Target: PTS system glucose-specific EIIA component, from Bacteria (possibly one domain of it): MSETLILKAPVSGVVYPLERVPDPVFAQKLVGDGLSVDPTDSCLRAPCAGEVIHVHPASHALTLRTAEGVEVLMHIGIDTVSMKGAGFTPRVKAGDRVETGAPLIDFDLDAVATQAKSLLTQIIITSL
Starting design, a nanobody numbered sequentially along its chain: DVQLVESGGGSVQAGGSLRLSCAASGKSLSLYSVGWFRQAPGKEREGVAAGVVSPGLTYYADSVKGRFTVSLDNAENTVYLQMNSLKPEDTALYYCAAKPPRRFYSISPEEYDYWGQGTQVTVSS

Here is the predicted structure of the unmutated complex.
């Protein structure tokens, strides 16, 4: 029994394969498969309906779980954990249910562009 | 394939701090999910922290959230558990463990393939 999950882009921008991401955890697909986006806007939005199961304390990463149990990791930029929350404002918390398009995290695109290793933002179906 | 050795345990008064180390050989911990677990006498082993540390994909049990922090020193292939504001309830034998980075947020001990020997932490009133 297989199901198709359709994800809307969680942020506007140019799509790149994960292999182009300058972090081997993502580029080697160690935490799962997906793609990356070079963002042109500053609001990460829900790619599908689901429950927010984790928002990292630095607010640079968030995981959704769908009703079918599929987990979608969204990680804004590379080395953005080192910004310690500066430039990130979560709009949700763990336990919240969201619909496709719901705002999840606002981020300061200029701050990430200047302080992080990369703006490339990962959208990953994590391994079950 | 991966050998883990914990250190840094000891005795401390409530409110104090300790830093545990988990040094690894064989494979780079930056590419693994690393978990910290503890077991008090007569209790089940419980996870306190887990994740792929390098990109900041780390999760904490509610009982330690805000007090414990995981970090990685790639050059030393060592993961640390910084434990602040320690309470007597934190008294336990602490283990580090590693697994492939699947379900990297999991704190379920049965998912972990490699384990250290443990280091004792004792917190007195």
């Amino acid at each position: 029994m297989s199901e198709t999950l359709i994800l809307k882009a969680p942020v506007s921008g140019v799509v790149y394969p994960l292999e182009r991401v300058p972090d081997p955890v993502f580029a080697q697909k160690l935490v799962g498969d997906g793609l990356s986006v070079d963002p042109t806007d500053s609001c990460l939005r829900a790619p599908c309906a689901g429950e927010v199961i984790h928002v990292h304390p630095a607010s640079h990463a968030l995981t959704l779980r769908t009703a079918e149990g599929v987990e979608v990791l969204m990680h804004i930029g590379i080395d953005t954990v080192s910004m310690k929350g500066a430039g990130f404002t979560p709009r949700v918390k763990a336990g919240d249910r969201v619909e496709t398009g719901a705002p999840l995290i606002d981020f300061d695109l200029d701050a990430v562009a200047t302080q992080a290793k990369s703006l490339l933002t990962q959208i990953i179906i994590t391994s079950l | 394939d991966v050998q883990l050795v914990e250190s840094g345990g000891g005795s401390v008064q409530a409110g104090g701090s300790l830093r545990l180390s988990c040094a690894a050989s064989g494979k780079s911990l930056s590419l693994y999910s690393v978990g910290w677990f503890r077991q008090a006498p007569g209790k089940e082993r419980e996870g306190v922290a887990a994740g792929v540390v390098s990109p900041g994909l780390t999760y904490y049990a509610d009982s330690v959230k805000g007090r414990f922090t995981v970090s990685l020193d790639n050059a030393e292939n060592t993961v640390y558990l910084q434990m602040n504001s320690l309470k007597p309830e934190d008294t336990a034998l602490y283990y580090c463990a590693a697994k492939p980075p699947r379900r990297f947020y999991s704190i379920s001990p049965e998912e972990y393939d490699y384990w250290g020997q443990g280091t004792q932490v004792t917190v007195s009133s």

Every structure and every binding effect described here is a computer model's prediction; none has been measured in a laboratory.

## Mutant 1: R103->Y and Y105->P

What happens when two CDR3 residues of the starting design, the first incumbent, change together? R103 packs against target L128. Y105 packs on target E71 and hydrogen-bonds to it. The mutations are R103->Y and Y105->P.

Result: The pair is computed to be strongly unfavorable, so the starting design remains the incumbent. The model finds no reliable placement for the mutant, so its new contacts are unknown. Proline has no side-chain group that can hydrogen-bond, so losing the tyrosine's link to E71 may contribute, though the two mutations cannot be separated.

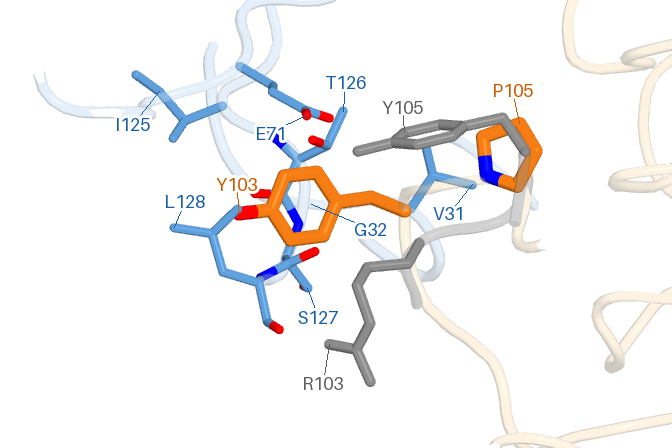
R103->Y and Y105->P laid onto the earlier design's pose, with old side chains gray, new ones orange and target residues, including E71 and L128, blue. Only one of the repeated predictions is pictured each time, with dashes for its possible hydrogen bonds; the description keeps to bonds found in a majority of the models.

## Mutant 2: Y59->F and P101->A

Does the interface need the hydroxyl of Y59 in CDR2, or the proline at 101 in CDR3? Y59 packs on target H54, and P101 packs on target L30. The mutations are Y59->F and P101->A.

Result: Together they are computed to be strongly favorable, and this mutant becomes the incumbent. F59 still packs on H54, while A101 touches both L30 and V31 of the target. Elsewhere, binder R103 gains a salt bridge with target E71, plus packing and a backbone hydrogen bond to T126. Some CDR2 contacts disappear: P55 with F26 and H75, and L57 with L73. The new pairing of opposite charges may help, but neither mutation can claim the gain alone.

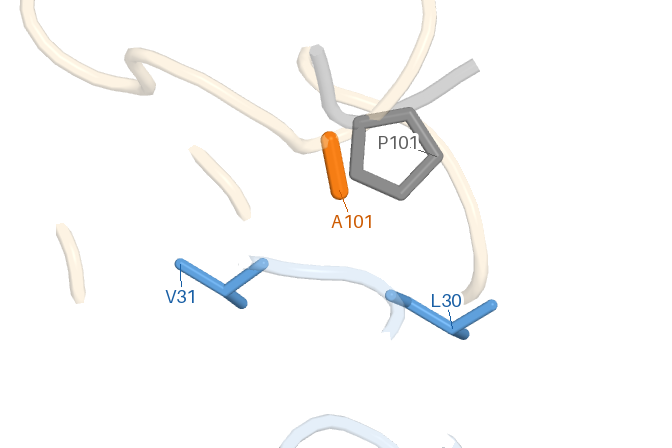
P101->A beside target residues L30 and V31.

## Mutant 3: L57->Q and Y105->H

Can a polar side chain replace L57 in CDR2 while histidine replaces Y105 in CDR3? In the incumbent, L57 packs on target F26. Y105 packs among target I53, H54, T63, E71 and T126, and hydrogen-bonds to E71. The mutations are L57->Q and Y105->H.

Result: A strongly unfavorable effect is computed, and the incumbent stays. No dependable pose emerges, so the replacement contacts cannot be read. Glutamine's polar amide is probably a poorer partner for the greasy ring of F26 than leucine is, but the histidine may share the blame.

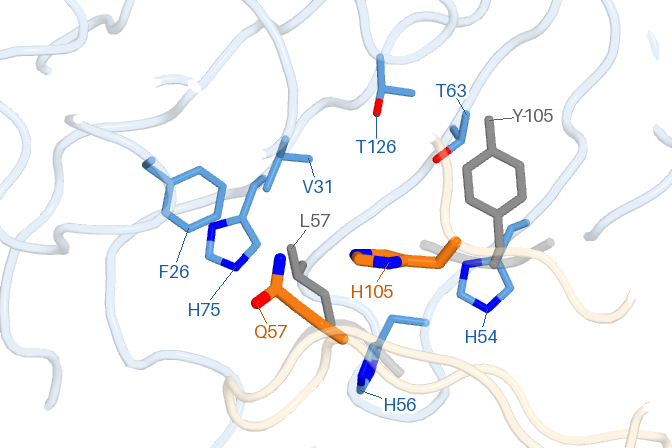
L57->Q and Y105->H laid onto the earlier design's pose, near target residues F26, H54 and T126.

## Mutant 4: A101->P and F104->Y

What if position 101 returns to proline while F104, its CDR3 neighbor, gains a hydroxyl? A101 packs on target L30 and V31; F104 packs on target H54 and L73. The mutations are A101->P and F104->Y.

Result: This mutant is computed to be unfavorable and is not carried forward. P101 keeps L30 but loses V31. Y104 gains a hydrogen bond to H54 and still packs there, yet no longer packs on L73. Binder P55 regains contact with target F26. Tyrosine's added polarity may suit the greasy L73 less well, though the proline could matter as much.

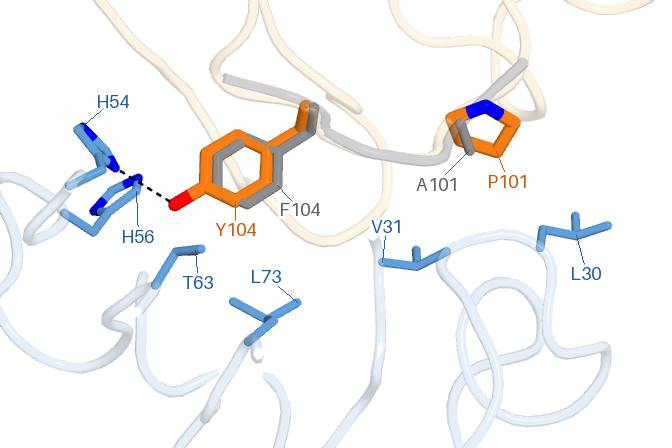
A101->P and F104->Y near target residues L30, V31, H54 and L73.

## Mutant 5: G56->S and R102->V

How much rests on a glycine in CDR2 and an arginine in CDR3? The backbone of G56 hydrogen-bonds to target H56. R102 packs on target V31 and L128, and its side chain hydrogen-bonds to the backbone of L128. The mutations are G56->S and R102->V.

Result: The double change is computed to be strongly unfavorable, leaving the incumbent in place. The mutant has no pose firm enough to interpret. One likely cost is that valine's side chain cannot form hydrogen bonds, so the link from R102 to L128 cannot survive. What the serine adds or costs is not isolated.

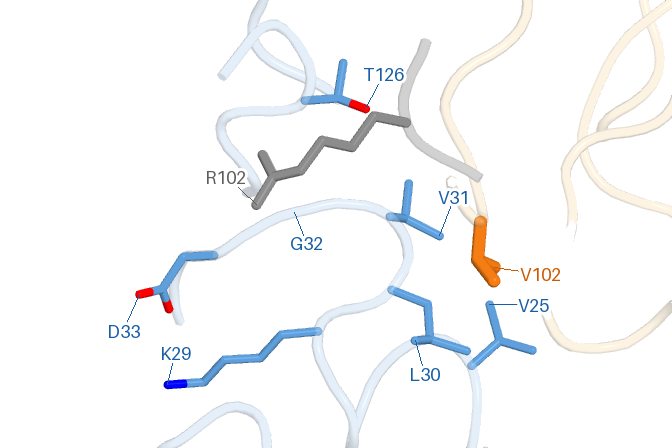
R102->V laid onto the earlier design's pose, near target residues L30, V31 and T126.

## Mutant 6: L31->R and L57->F

Would a charged residue in CDR1 and a larger ring in CDR2 find useful partners? L31 packs on target L30, and L57 packs on target F26. The mutations are L31->R and L57->F.

Result: Despite several new contacts, the mutant is computed to be strongly unfavorable, and the incumbent holds. R31 still packs on L30 and adds a hydrogen bond to target Q28. F57 reaches V25, F26 and H75. In exchange, binder P55 loses V25 and A101 loses V31. Placing arginine's charge against greasy L30 is a plausible penalty, but the pair leaves its share uncertain.

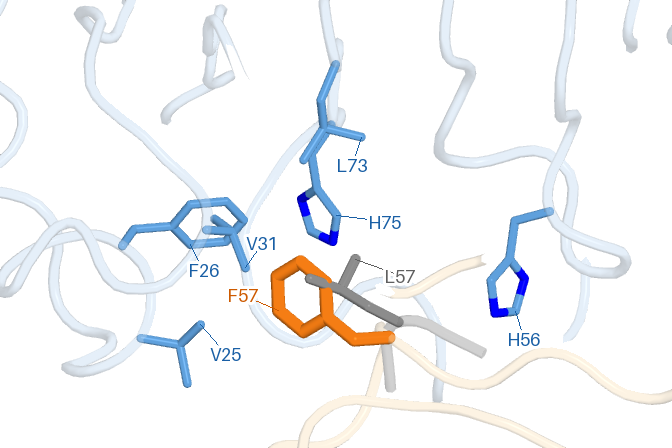
L57->F among target residues V25, F26 and H75.

## Mutant 7: S30->M and F104->L

Can a longer greasy chain help in CDR1, and can F104 in CDR3 do without its ring? S30 makes only slight contact with target V25. F104 packs on target H54 and L73. The mutations are S30->M and F104->L.

Result: Strongly unfavorable is the computed verdict, so neither mutation is kept. M30 now packs on target P24, but L104 leaves H54 and L73 for V31. Binder P55 and L57 recover contacts with F26, H75 and L73, while A101 loses L30 and V31 and R103 loses its salt bridge with E71. Leucine lacks phenylalanine's aromatic ring, which may explain part of the loss.

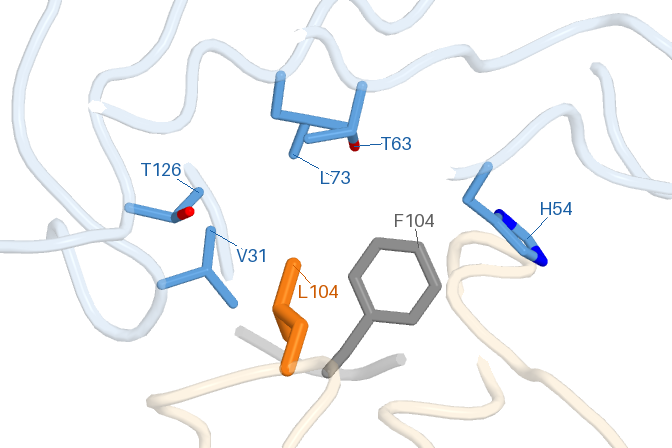
F104->L near target residues V31, H54 and L73.

## Mutant 8: P55->I and F59->S

What if CDR2 gains a flexible greasy side chain at 55 and gives up a ring at 59? P55 packs on target V25, and F59 packs on target H54. The mutations are P55->I and F59->S.

Result: The pair is computed to be favorable and becomes the incumbent. I55 packs on V25 and F26, and its backbone hydrogen-bonds to H60 and H75. S59 only grazes H54. Binder L31 gains P24, and L57 gains H56 and L73. Meanwhile, A101 loses V31, and R103 loses both its salt bridge with E71 and its backbone bond to T126. Isoleucine's greasy side chain plausibly suits V25 and F26, although the serine's effect is not separated.

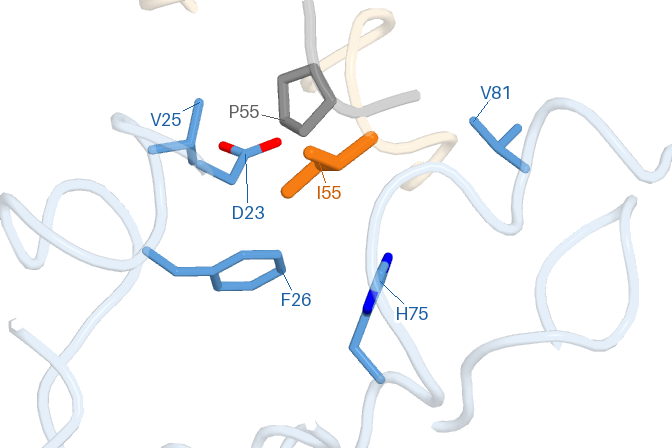
P55->I near target residues V25, F26 and H75.

## Mutant 9: L57->T and Y105->H

Can these two positions accept smaller or different polar groups in the new setting? L57 now packs on target H56 and L73. Y105 packs on target H54 and H56, and hydrogen-bonds to H56 and T63. The mutations are L57->T and Y105->H.

Result: The effect is computed to be neutral, neither favorable nor unfavorable, and the incumbent is retained. T57 keeps both H56 and L73. H105 packs on H54 and hydrogen-bonds to E71 instead. Binder F104 also gains L73 and T126. Threonine still offers a methyl group for packing, which may help it stand in for leucine here.

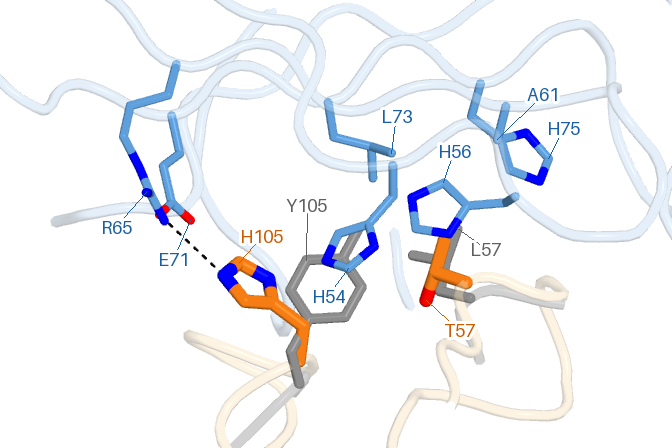
L57->T and Y105->H near target residues H54, H56, E71 and L73.

## Mutant 10: G56->A and A101->P

Is there room for one methyl group at position 56 in CDR2, with proline back at 101 in CDR3? G56 lightly touches target H56, P57, H60 and V81; A101 packs on target L30. The mutations are G56->A and A101->P.

Result: This combination is computed to be strongly unfavorable, and the incumbent stands. A56 packs on V81 and its backbone hydrogen-bonds to H56, while P101 keeps L30. Binder I55 gains V31 and T58 gains hydrogen bonds to H54 and H56. However, I55 loses its bond to H60, and L57 and Y105 lose contacts with H56. These mixed changes do not clearly explain so large a drop; added bulk at 56 is one possibility.

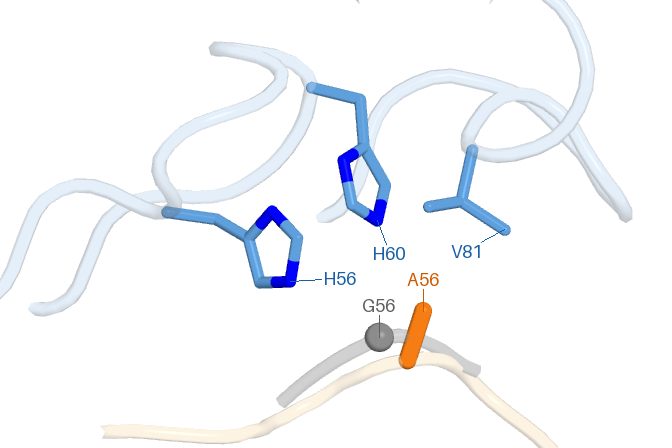
G56->A near target residues H56, H60 and V81.

## Mutant 11: I55->H and F104->S

Could polar residues serve at two greasy positions, one in CDR2 and one in CDR3? I55 packs on target V25 and F26, with backbone hydrogen bonds to H60 and H75. F104 packs on target V31. The mutations are I55->H and F104->S.

Result: Both stay out of the incumbent, because the pair is computed to be strongly unfavorable. The predicted complex is too uncertain to list new contacts. Both replacements are more polar than the originals, a likely mismatch for V25, F26 and V31, but their separate costs are unknown.

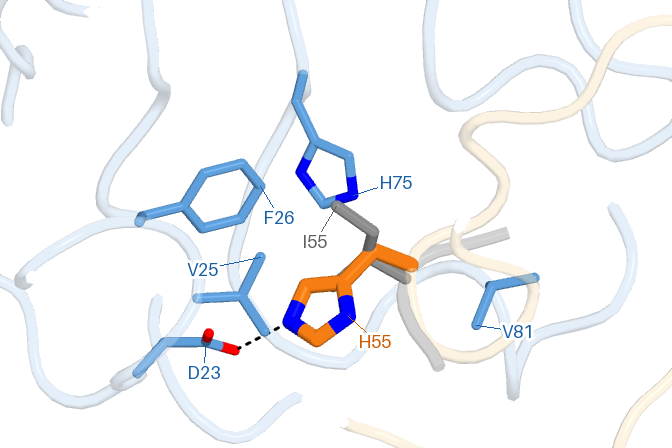
I55->H near target residues V25, F26 and H75.

## Mutant 12: V52->L and I55->W

Does CDR2 have space for larger greasy side chains? V52 packs on target V25. I55 packs on V25 and F26, and its backbone hydrogen-bonds to H60 and H75. The mutations are V52->L and I55->W.

Result: Enlarging both is computed to be strongly unfavorable, so the incumbent does not change. The model cannot place this mutant with confidence. Tryptophan is much bulkier than isoleucine and may not fit the same space, though leucine at 52 could also contribute.

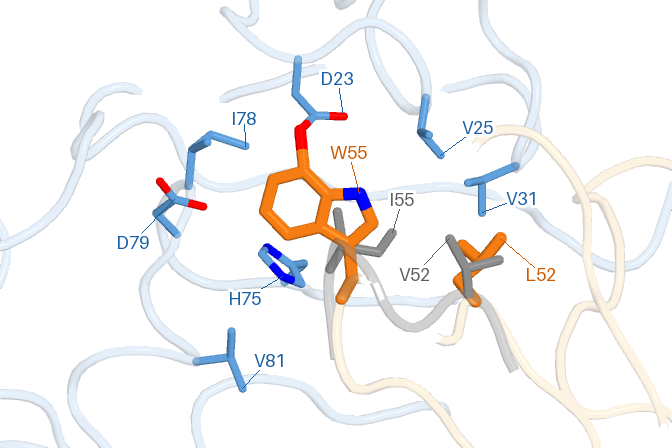
V52->L and I55->W near target residues V25, V31 and H75.

## Mutant 13: G56->I and L57->Y

What do a branched side chain at 56 and an aromatic one at 57 do to CDR2? G56 makes slight contact with target H56, P57, H60 and V81. L57 packs on H56 and L73. The mutations are G56->I and L57->Y.

Result: The outcome is computed to be strongly unfavorable, and the incumbent is unchanged. With no trustworthy pose, the fate of these contacts is unknown. Isoleucine puts substantial bulk where glycine has no side chain, which may cause crowding; tyrosine's part is unresolved.

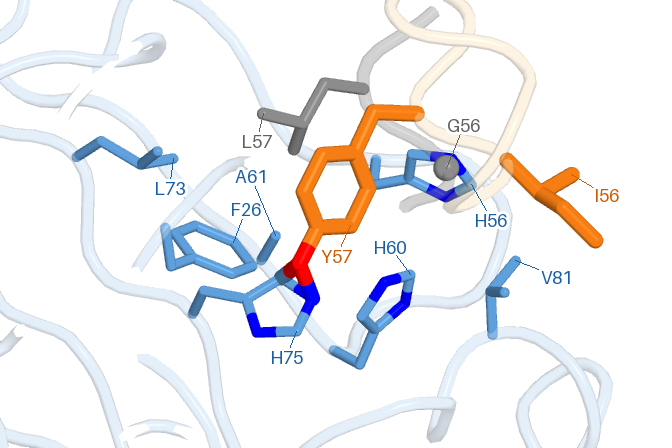
G56->I and L57->Y near target residues H56, H60, L73 and V81.

## Mutant 14: I55->L and A101->P

How particular is position 55 about the shape of its greasy side chain? I55 packs on target V25 and F26, with backbone hydrogen bonds to H60 and H75. In CDR3, A101 packs on target L30. The mutations are I55->L and A101->P.

Result: This mutant is computed to be unfavorable, so isoleucine and alanine remain in the incumbent. L55 keeps V25, F26 and the bond to H60, but loses the one to H75. P101 packs on L30 and V31, while binder V52 loses V25. Leucine matches isoleucine in size but branches differently, so shape may matter; the proline prevents a firm conclusion.

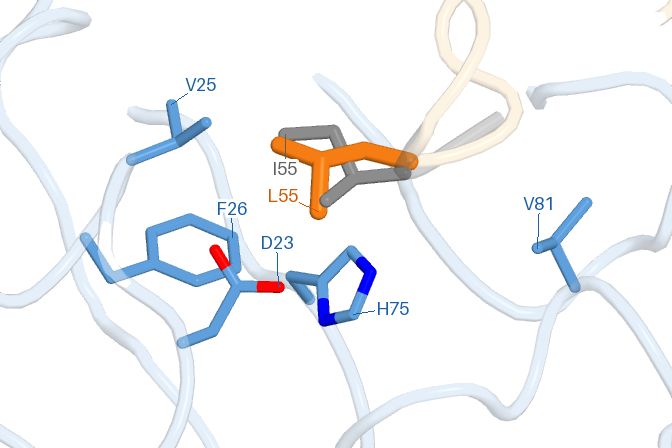
I55->L near target residues V25, F26 and H75.

## Mutant 15: S30->Y and A101->I

Can larger side chains in CDR1 and CDR3 make more of the target surface near them? S30 barely meets target V25, and A101 packs on target L30. The mutations are S30->Y and A101->I.

Result: The two together are computed to be favorable, and they enter the incumbent. Y30 hydrogen-bonds to target D23 and packs on D23, P24 and V25. I101 packs on V25 and L30. Binder Y60 gains P57, and R103 gains a backbone-to-backbone hydrogen bond with L30. V52, F104 and Y105 lose packing on V25, V31 and H54, respectively. Tyrosine combines a ring for packing with a hydroxyl for hydrogen bonding, a plausible match for this mixed patch, but the isoleucine may contribute too.

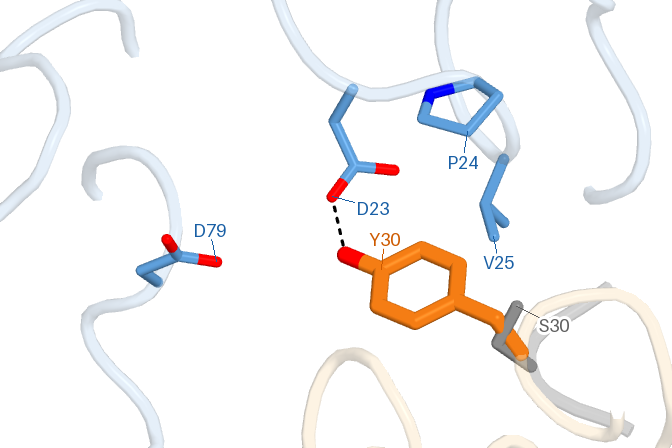
S30->Y near target residues D23, P24 and V25.

## Mutant 16: V52->N and R102->K

Do two residues at the edge of contact still matter? V52 in CDR2 lightly touches target V25 and V31, and R102 in CDR3 lightly touches target L30. The mutations are V52->N and R102->K.

Result: They are computed to be unfavorable as a pair, and the incumbent keeps V52 and R102. N52 retains only a slight touch on V31; K102 makes slight contact with L30 and V31. Asparagine's polarity may sit less comfortably near the valines, but such small contact changes do not settle the cause.

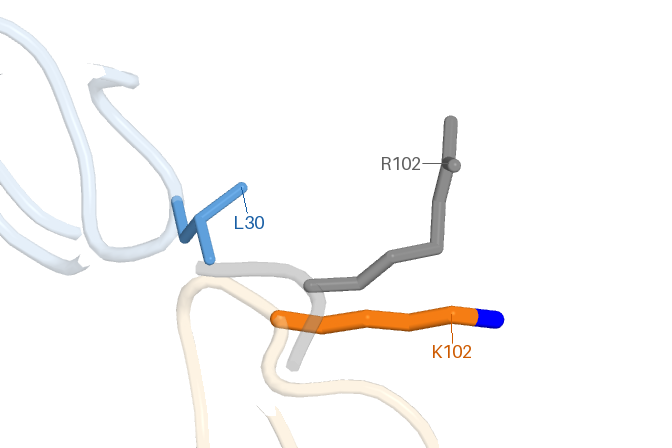
R102->K near target residue L30.

## Mutant 17: S54->Y and R103->A

What follows from adding a ring in CDR2 and trimming a long side chain in CDR3? S54 slightly touches target V25 and V81. R103 packs on target L128 and shares a backbone-to-backbone hydrogen bond with L30. The mutations are S54->Y and R103->A.

Result: A strongly unfavorable effect is computed, and neither mutation is adopted. No clear binding pose is available for comparison. Alanine is far shorter than arginine and probably cannot maintain the same packing on L128, while the effect of the added tyrosine remains unknown.

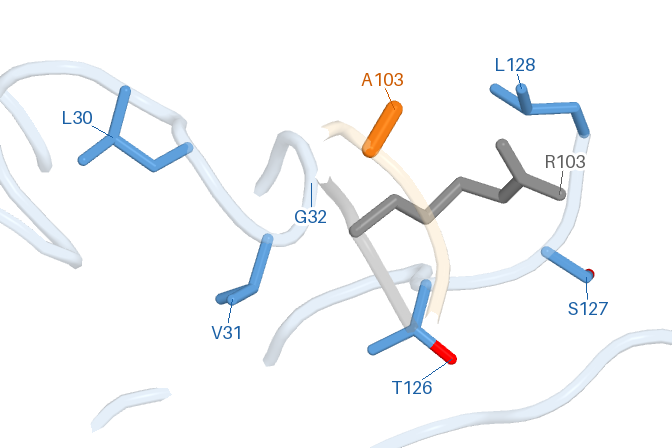
R103->A near target residues L30, T126 and L128.

## Mutant 18: I101->W and R103->N

Can CDR3 take a large ring at 101 and a shorter, uncharged side chain at 103? I101 packs on target V25 and L30. R103 packs on L128 and has its backbone-to-backbone hydrogen bond with L30. The mutations are I101->W and R103->N.

Result: The mutant is computed to be strongly unfavorable, and the incumbent survives. Its pose is too unsure to show what replaces the old contacts. Asparagine lacks arginine's length and charge, so weaker packing on L128 is plausible; tryptophan's bulk may also be a problem.

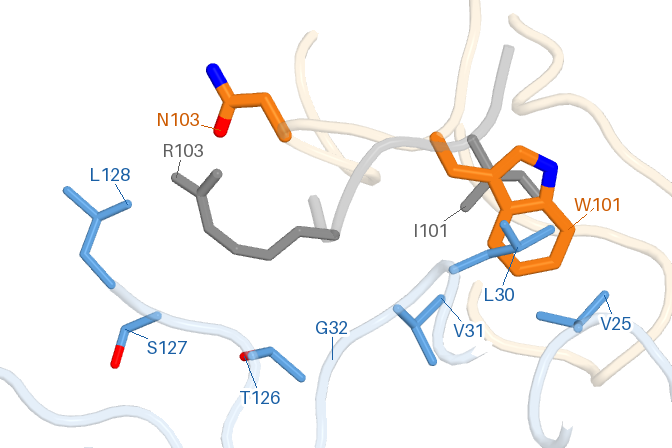
I101->W and R103->N laid onto the earlier design's pose, near target residues V25, L30 and L128.

## What does this target want from a binder?

The overall best is mutant 15, computed to be strongly favorable against the starting design. It differs from that design by S30->Y, P55->I, Y59->S and P101->I.

Final design: DVQLVESGGGSVQAGGSLRLSCAASGKSLYLYSVGWFRQAPGKEREGVAAGVVSIGLTSYADSVKGRFTVSLDNAENTVYLQMNSLKPEDTALYYCAAKPIRRFYSISPEEYDYWGQGTQVTVSS

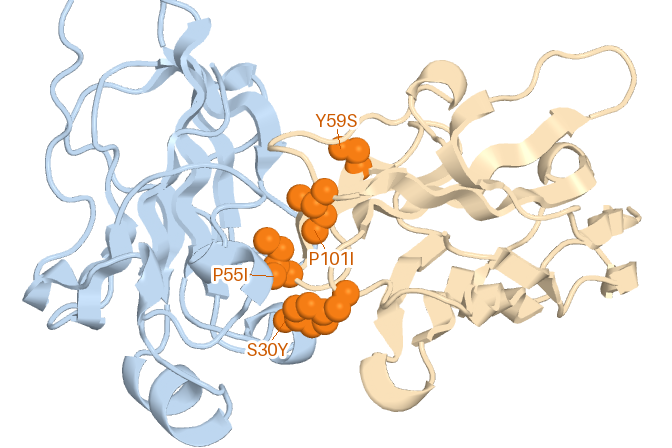
The whole final complex, with the target pale blue, the binder pale orange and the side chains that differ from the start shown as orange spheres.

The predictions favor a greasy core against target V25, F26 and L30, supplied by binder L31, I55 and I101. At 55, isoleucine is the preferred choice among those tried; histidine, tryptophan and leucine all appear in unfavorable pairs. At 101, alanine and then isoleucine arrive in favorable pairs, while each return to proline accompanies a loss. At 30, tyrosine suits the patch around D23, P24 and V25, whereas methionine appears in an unfavorable pair.

They also favor keeping R103, which packs on L128: tyrosine, alanine and asparagine there all come with large losses. G56 is best left without a side chain, since serine, alanine and isoleucine fare no better. F104 is worth keeping over tyrosine, leucine or serine. Position 57 is less strict: leucine works and threonine appears tolerable, but glutamine, phenylalanine and tyrosine accompany large losses. At 105, histidine is neutral in one setting and part of a large loss in another.

The things to avoid are charge or strong polarity against the greasy patch, and extra bulk where CDR2 sits close to the target. Because every mutant carries two mutations, these remain predicted preferences for the positions, not proven effects of single residues.